Designing a minibinder against a Ligilactobacillus saerimneri N-acetyltransferase

Target N-acetyltransferase sequence: MNFKHQGNNLHLCTPDGQLIASIGWISLPDVQAVVVERCWLRPGYDAQYLHTTMTTFFEHIVSQHLKILPLCPEMVTFLRHHPQGQELWLKKHTTLEES

Starting binder sequence: QNIRERILSKEMRILRIFIKLMKILESEEEEDLTEKEKRIKKKLIKKLRNFVEKFKGEDEKNPEELQRKMMSFLKTVIRFFFGDPSQ

This is the structural model for those sequences.
């Protein structure tokens, strides 16, 4: 199993190049954020493969001092259950209440 | 053709983000917003929709410029609705 970073994609692949799991995002360092658009698992594969891929992604983003805006339910669930998930979750606010 | 595929793939991700973000913002109740903030929110959601329609209209005079404008506007939406208030 090989992880491949291709632009704003993190792929988990077999040695033959078959895509097992994929995370896609847009990086916005000016606002210290990444916006996660896609969390995908190939049908027939165990959910552990996507979870491992999300863990690898999370560690990568933590190292960049960015927060995560999750737009897919799998990433929302991941952040909800991760010990440091609340710290890195880019949550909605109003400008008046959090200043 | 490969250049077009790269552009379309990148724009498709941005398009999907705009659509998902519009749904999230439209579905959320904003209990503590002032009337001014509600008007700004509506204006920002309308601009998200206008970008989506422009992307779908397939009038691609400068697709790289459209992508940059969408990315710049996404930052504006994030500053207004999300993130640390320090910025």
């Amino acid at each position: 199993m090989n992880f491949k970073h291709q632009g704003n994609n993190l792929h988990l692949c077999t040695p033959d190049g078959q895509l097992i799991a994929s995370i896609g995002w847009i990086s916005l360092p000016d606002v210290q954020a990444v916006v996660v658009e896609r969390c995908w698992l190939r049908p027939g594969y165990d959910a552990q493969y996507l979870h491992t891929t999300m863990t690898t992604f999370f560690e990568h983003i933590v190292s960049q001092h960015l927060k995560i805006l999750p737009l897919c339910p799998e990433m929302v669930t991941f952040l909800r259950h991760h010990p440091q998930g609340q710290e890195l979750w880019l949550k909605k606010h109003t400008t008046l209440e959090e200043s | 053709q490969n250049i077009r595929e790269r552009i379309l793939s990148k724009e498709m991700r941005i398009l999907r983000i705009f659509i998902k973000l519009m749904k999230i913002l439209e579905s959320e109740e904003e209990e503590d917003l002032t009337e001014k903030e509600k008007r700004i929110k509506k204006k920002l959601i309308k601009k998200l929709r206008n970008f989506v329609e422009k992307f779908k209209g397939e009038d691609e005079k400068n697709p790289e410029e459209l992508q940059r404008k969408m990315m710049s506007f996404l930052k504006t939406v994030i500053r207004f609705f999300f993130g640390d208030p320090s910025q």

All structures and outcomes here were computed from models of the interface, not measured.

The first mutant combined p.Ser9Glu and p.Ile17Val in the binder's first helix. Ser9 had no lasting target contact, while Ile17 lay against the target's Ile26, Val35, Glu37 and Leu71. Here the pair raised predicted binding, and the mutant became the parent sequence. Val17 kept the same neighbours and Glu9 found none, so the contacts did not explain the gain.

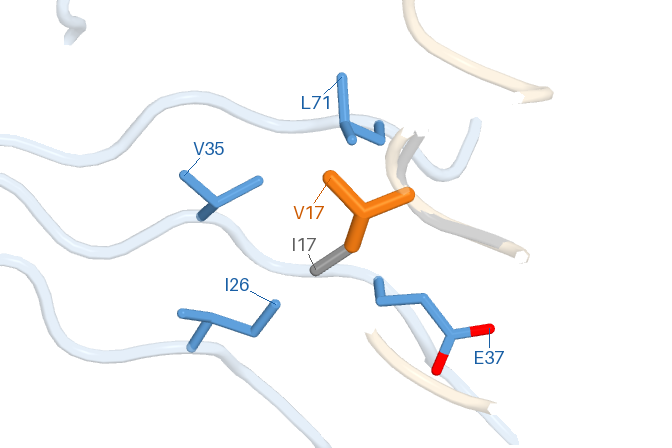
The p.Ile17Val site beside target Ile26, Val35, Glu37 and Leu71, with the old side chain gray, the new one orange and target residues blue. These views use one predicted model apiece and draw its polar contacts as dashes; the discussion ignores those that don't recur across predictions.

Next came p.Val17Leu, at that same patch, with p.Glu37Ser in the second helix, where the binder's own Glu37 rested on target Leu96. In this model, the pair appeared to leave the binder far worse at binding. No reliable complex emerged. The patch may prefer β-branched valine or isoleucine, although Ser37 could also have been responsible.

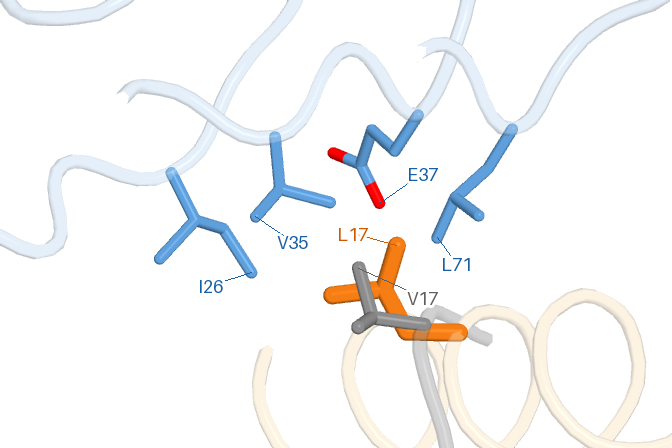
Position 17 with p.Val17Leu, among target Ile26, Val35, Glu37 and Leu71.

The replacement p.Glu37Gln altered that Leu96 contact, alongside p.Phe82Leu in the third helix, where the ring met target Leu69, Leu90, Lys91 and Lys92. In this mutant, the predicted interaction was preserved, and the parent sequence stayed. Gln37 grazed target His93 and Leu82 kept only Leu90. Binder Ile78 now reached Leu90 too, perhaps compensating.

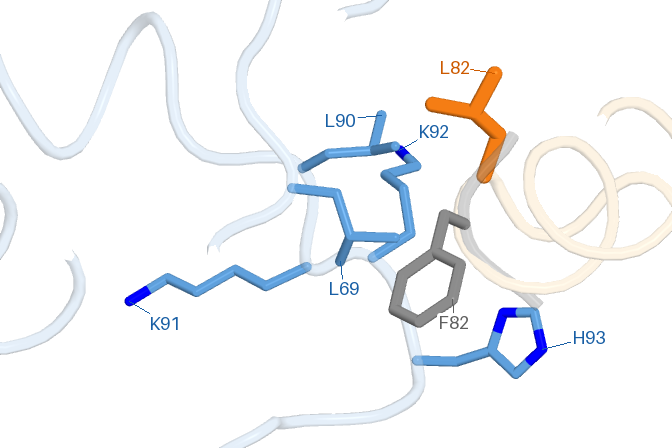
The p.Phe82Leu site with target Leu69 and Leu90 through His93.

Also in the third helix, p.Ile78Val and p.Phe81Met changed a residue touching target Val31 and one whose backbone hydrogen-bonded to target His93. Compared with the parent sequence, they produced equivalent predicted binding and were not kept. Val78 turned to target Leu28, Met81 brushed Lys92, and binder Lys20 lost its salt bridge to target Glu37. These particular contacts seemed negotiable.

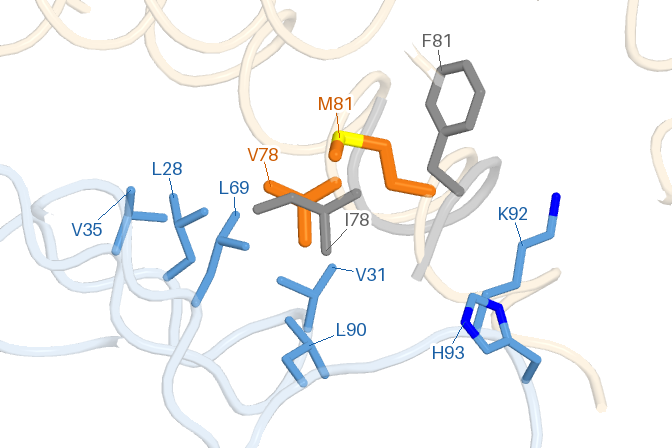
The replacements p.Ile78Val and p.Phe81Met near target Leu28, Val31, Lys92 and His93.

The following mutant carried p.Arg16Asn, p.Lys20His, p.Glu28Arg and p.Phe80Gln. Arg16 and Lys20 had formed salt bridges with target Glu37, loop residue Glu28 another with target Lys92, and Phe80 a backbone hydrogen bond to His93. Binding dropped steeply, per the model, which could not place the binder with confidence. Removing positive charge beside an acid while adding it beside a lysine was a plausible cause.

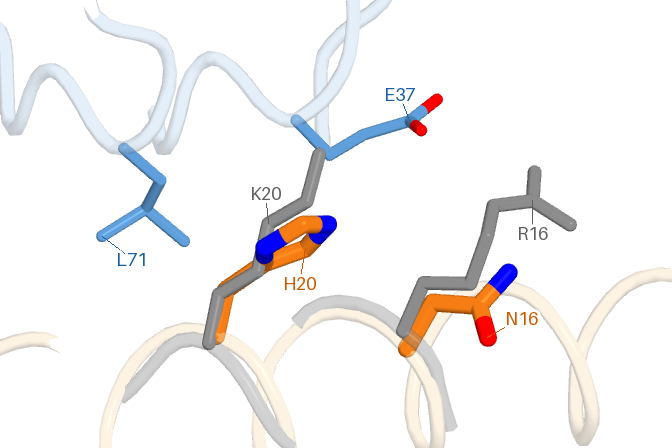
The p.Lys20His and p.Arg16Asn sites beside target Glu37 and Leu71.

Then p.Arg16Leu and p.Ile78Thr changed the contacts with target Glu37 and Val31, joined in the tail by p.Asp84Asn and p.Pro85Glu. Asp84 had no stable partner, and Pro85 skimmed target Val31 and Gln32. This binder was predicted to underperform the parent sequence badly, with no dependable pose. It may have suffered from a greasy residue facing an acid and a polar one facing a greasy surface.

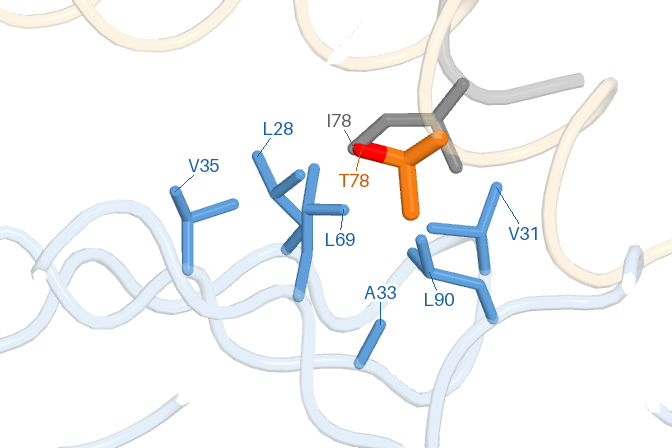
Position 78 with p.Ile78Thr, near target Leu28, Val31, Val35 and Leu69.

Another mutant combined p.Ile14Trp, p.Lys20Asn, p.Glu37Met and p.Ile78Leu. Ile14 had lightly touched target Ile26, Lys20 had engaged target Glu37 and Leu71, and binder Glu37 and Ile78 had met Leu96 and Val31, respectively. Here the set sharply lowered predicted binding and left the docking uncertain. Tryptophan might have crowded Ile26, but no single replacement could be blamed.

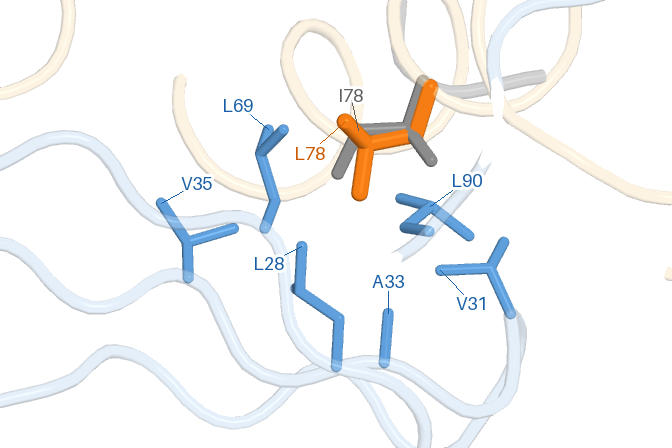
The p.Ile78Leu site near target Leu28, Val31, Val35 and Leu69.

On its own, p.Phe82Leu removed the ring lying against target Leu69 and Leu90 through Lys92. In this model, it appeared to leave the binder no better or worse at binding, and it was not adopted. The pose shifted, Leu82 held only Leu90, and binder Phe81 lost its backbone bond to His93. A sizeable aliphatic side chain apparently sufficed.

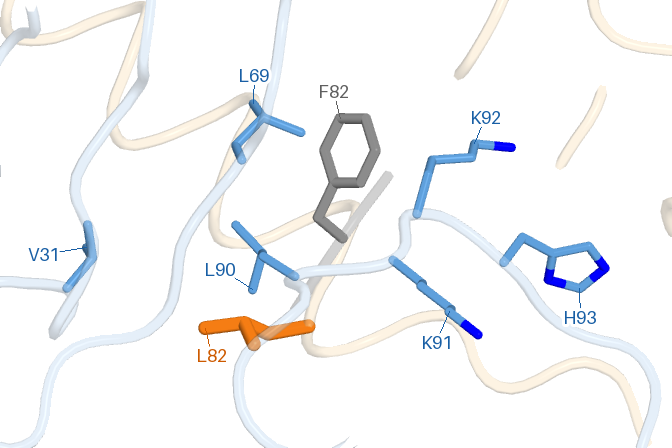
The lone p.Phe82Leu replacement with target Leu69 and Leu90 through His93.

The replacement p.Lys10Gln neutralized a first-helix residue with no persistent target contact. In this mutant, the predicted interaction was strengthened, making it the new parent sequence. Gln10 found no partner either, and binder Lys20 lost its salt bridge to target Glu37. The contacts gave no explanation, though less repulsion along a lysine- and arginine-rich helix was possible.

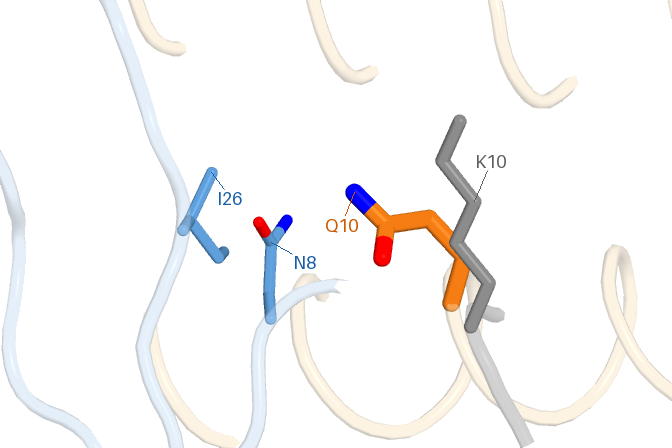
The p.Lys10Gln site with target Asn8 and Ile26.

Next were p.Lys75Thr, p.Phe81Met, p.Ser86Asp and p.Gln87Asn. Lys75 had lain against target Leu28 and paired with Asp30, and Phe81 had bonded to the His93 backbone. Ser86 was free, while Gln87 grazed target Gln32. Compared with the parent sequence, the set produced tighter predicted binding and was carried forward whole. Thr75 and Met81 made only glancing contacts and the new tail residues none, but binder Ile78 settled against target Leu28 and Arg79 hydrogen-bonded to the Asp30 backbone. Better seating of the third helix may have outweighed the lost salt bridge.

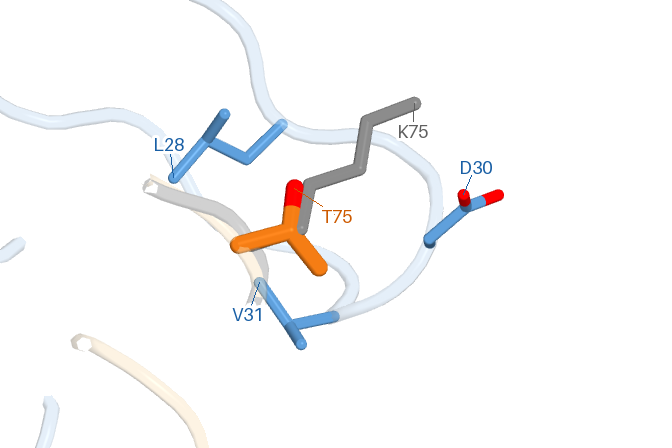
Position 75 with p.Lys75Thr, beside target Leu28, Asp30 and Val31.

The replacement p.Val17Trp returned to the patch around target Ile26 and Val35, with p.Ile24Leu, p.Asp84Glu and p.Pro85Arg. Ile24 and Asp84 had brushed target Leu71 and His93, respectively, and Pro85 had no regular partner. Binding fell heavily, per the model, and no trustworthy complex formed. As with leucine earlier, the shape of residue 17 was a suspect, since an indole would need far more room than valine.

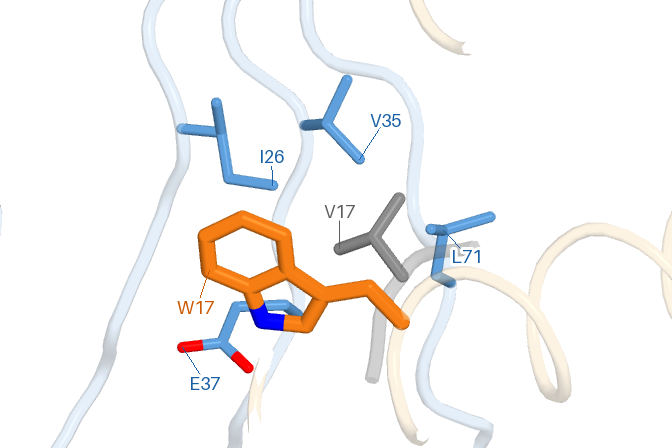
The p.Val17Trp site among target Ile26, Val35, Glu37 and Leu71.

Then came p.Arg13Ile, p.Ile78Leu, p.Arg79Lys and p.Phe82Met. Arg13 had hydrogen-bonded to target Asn9 and the backbones of Asn8 and Trp25, and formed a salt bridge with target Glu37. Ile78 met Leu28, Arg79 met Asp30 and Val31, and Phe82 occupied its site by Leu69 and Leu90. This binder was predicted to underperform the parent sequence. The pose moved, Ile13 kept only nonpolar contacts with Ile26 and Glu37, and Lys79 lost the Asp30 bond. Broader packing by Leu78 probably could not repay the missing arginine interactions.

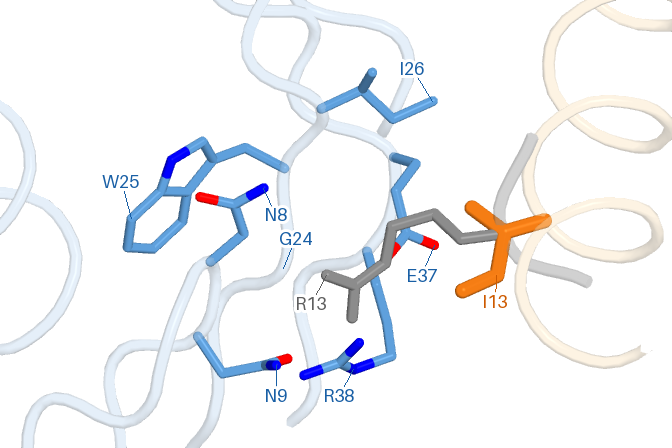
Position 13 with p.Arg13Ile, near target Asn8, Asn9, Trp25, Ile26 and Glu37.

The set p.Arg16His, p.Met71Gln, p.Ile78Met and p.Phe82Tyr changed residues facing target Glu37, Ile26, Leu28 and the Leu69 site, respectively. Here it lowered predicted binding. His16 offered a hydrogen bond in place of a salt bridge, and Gln71 left Ile26 for Leu28 and the Ser27 backbone. Met78 spread to Val35 and Leu69, while Tyr82 kept the ring's packing but lost its backbone bond to His93. The new contacts seemingly counted for less than those surrendered.

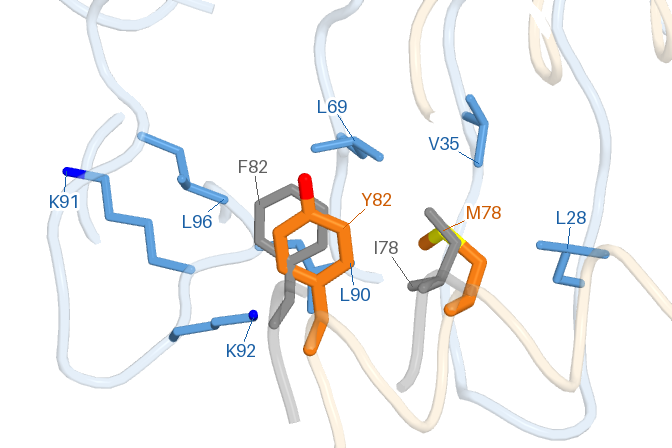
The p.Phe82Tyr and p.Ile78Met sites with target Leu28, Val35, Leu69 and Leu90.

Another mutant joined p.Arg16Lys and p.Leu21Gly, at contacts with target Glu37 and Leu71, to p.Phe82Leu and p.Asp84Glu, near Leu90 and His93. In this model, the set appeared to leave the binder much worse at binding, without a credible pose. Leu82 had been tolerated in an earlier background, so suspicion fell more on the others, especially Gly21, which removed a hydrophobic side chain and could loosen the helix.

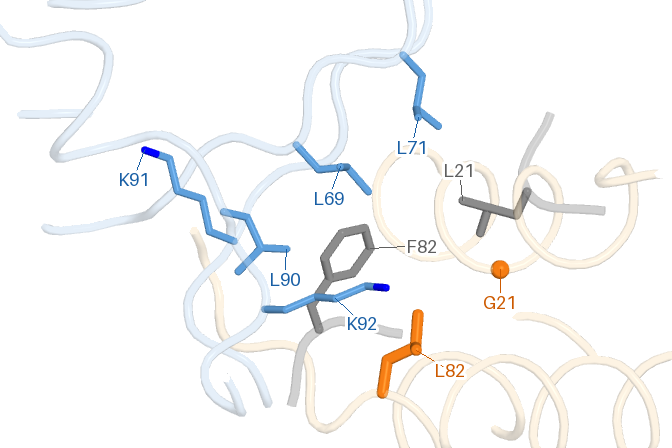
The p.Phe82Leu and p.Leu21Gly sites, overlaid on the earlier pose, with target Leu69, Leu71 and Leu90.

The single replacement p.Met71Ile changed a third-helix residue resting on target Ile26. In this mutant, the modelled interaction was preserved, and the parent sequence remained. Ile71 contacted Leu28 instead, and binder Lys20 no longer leaned on target Leu71. One hydrophobic contact appeared to substitute for another.

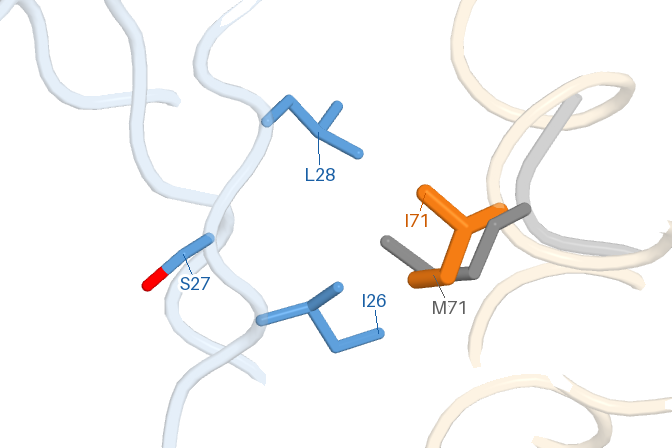
The p.Met71Ile site beside target Ile26, Ser27 and Leu28.

Next, p.Phe82Ala removed the ring from the target's Leu69 site, accompanied by p.Glu26Gln, p.Gly57Lys and p.Asp86Asn at positions without stable target contacts. Compared with the parent sequence, these produced far looser predicted binding. Ala82 retained Leu90 and the His93 backbone bond but lost Leu69, Lys91 and Lys92. Leucine had lost those too without penalty, so alanine's small hydrophobic bulk was the likelier problem, though the other replacements might have contributed.

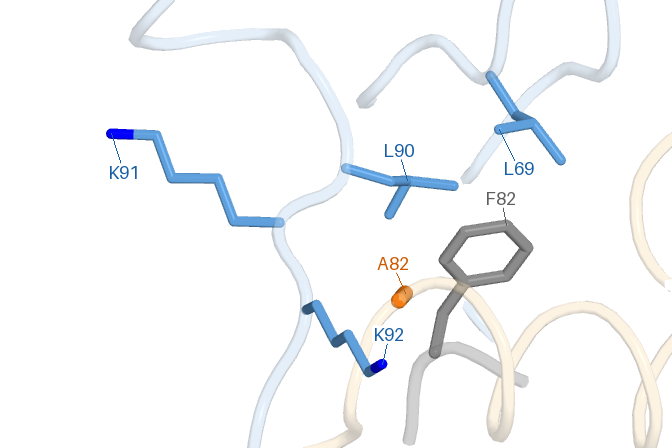
Position 82 with p.Phe82Ala, beside target Leu69 and Leu90 through Lys92.

The replacement p.Phe82Gln changed the same ring, together with p.Ile24Met at the light contact with target Leu71. Binding dropped markedly, per the model. The pose shifted, Met24 pressed more fully against Leu71, and Gln82 touched Leu90 while hydrogen-bonding to the Val31 backbone. An amide was probably a poor filling for a leucine-lined site.

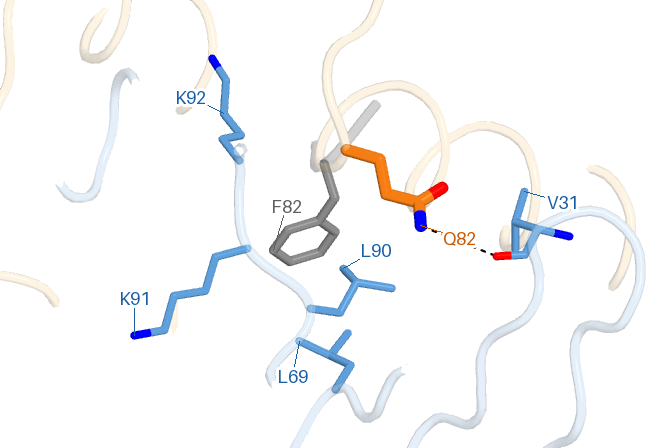
The p.Phe82Gln site with target Val31, Leu69 and Leu90 through Lys92.

In the binder's loops, p.Glu28Tyr changed the salt-bridge partner of target Lys92, and p.Asp84Thr a residue skimming His93. This binder matched the parent sequence in the prediction and was not kept. Tyr28 only brushed Lys92 and Thr84 grazed Val31, suggesting that the salt bridge was dispensable.

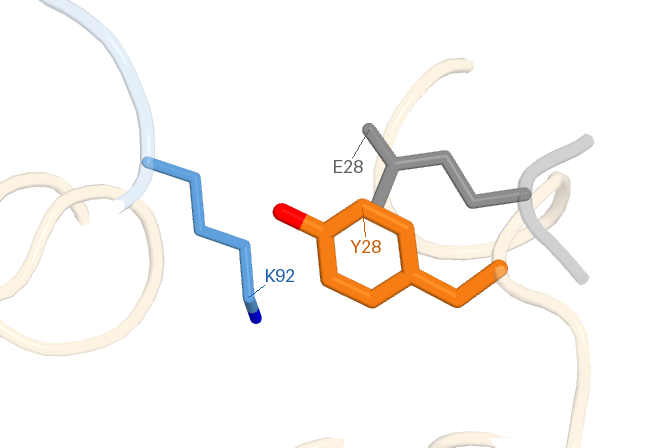
The p.Glu28Tyr site beside target Lys92.

The pair p.Glu28Met and p.Met81Gly changed that salt bridge and a helix residue just touching target Lys92. Here predicted binding was greatly lowered. Met28 skimmed target His93 and Leu96, and Gly81 made a backbone bond to His93. Since Tyr28 had managed without the salt bridge, glycine destabilizing the end of the third helix seemed the likelier cause.

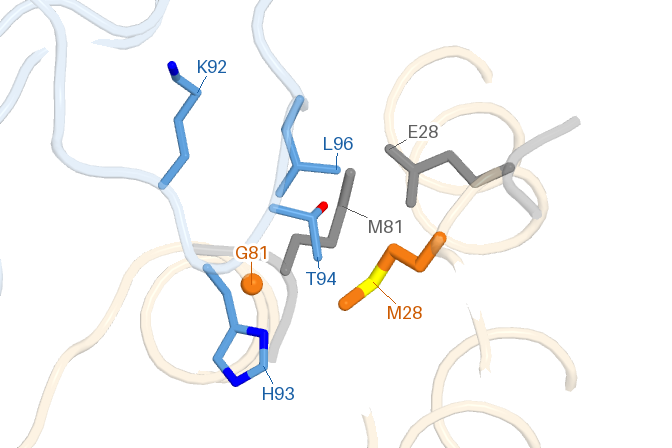
The p.Glu28Met and p.Met81Gly sites with target Lys92, His93, Thr94 and Leu96.

The best design carried p.Ser9Glu, p.Lys10Gln, p.Ile17Val, p.Lys75Thr, p.Phe81Met, p.Ser86Asp and p.Gln87Asn. It was predicted to bind far better than the starting binder, with a confidently modelled interface.

Final binder sequence: QNIRERILEQEMRILRVFIKLMKILESEEEEDLTEKEKRIKKKLIKKLRNFVEKFKGEDEKNPEELQRKMMSFLTTVIRFMFGDPDN

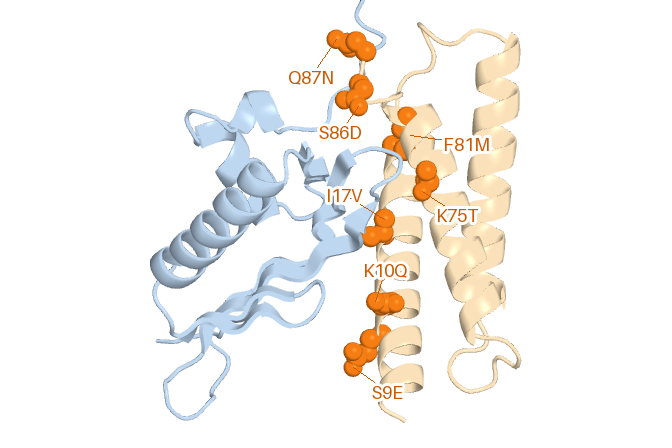
The final complex, with the target pale blue, the binder pale orange and side chains differing from the start as orange spheres.

Taken together, the predictions favored a first helix with Arg13 bonding to the target's Asn8, Asn9 and Trp25, and both Arg13 and Arg16 pairing with its Glu37, although neither arginine was changed alone. Beside them, they favored a compact, β-branched residue at 17 against target Ile26 and Val35, Lys20 and Leu21 against target Leu71, and glutamine over lysine at 10. On the third helix, they favored hydrophobic residues at 71, 74 and 78 over target Ile26 and Leu28, Arg79 at the Asp30 loop, and phenylalanine or leucine at 82 against Leu90. The salt bridges from binder positions 20, 28 and 75 appeared expendable. The choices to avoid, all inferred from combined replacements, were leucine or tryptophan at 17, loss of either first-helix arginine at 13 or 16, a tiny or polar residue at 82, and glycine at 21 or 81.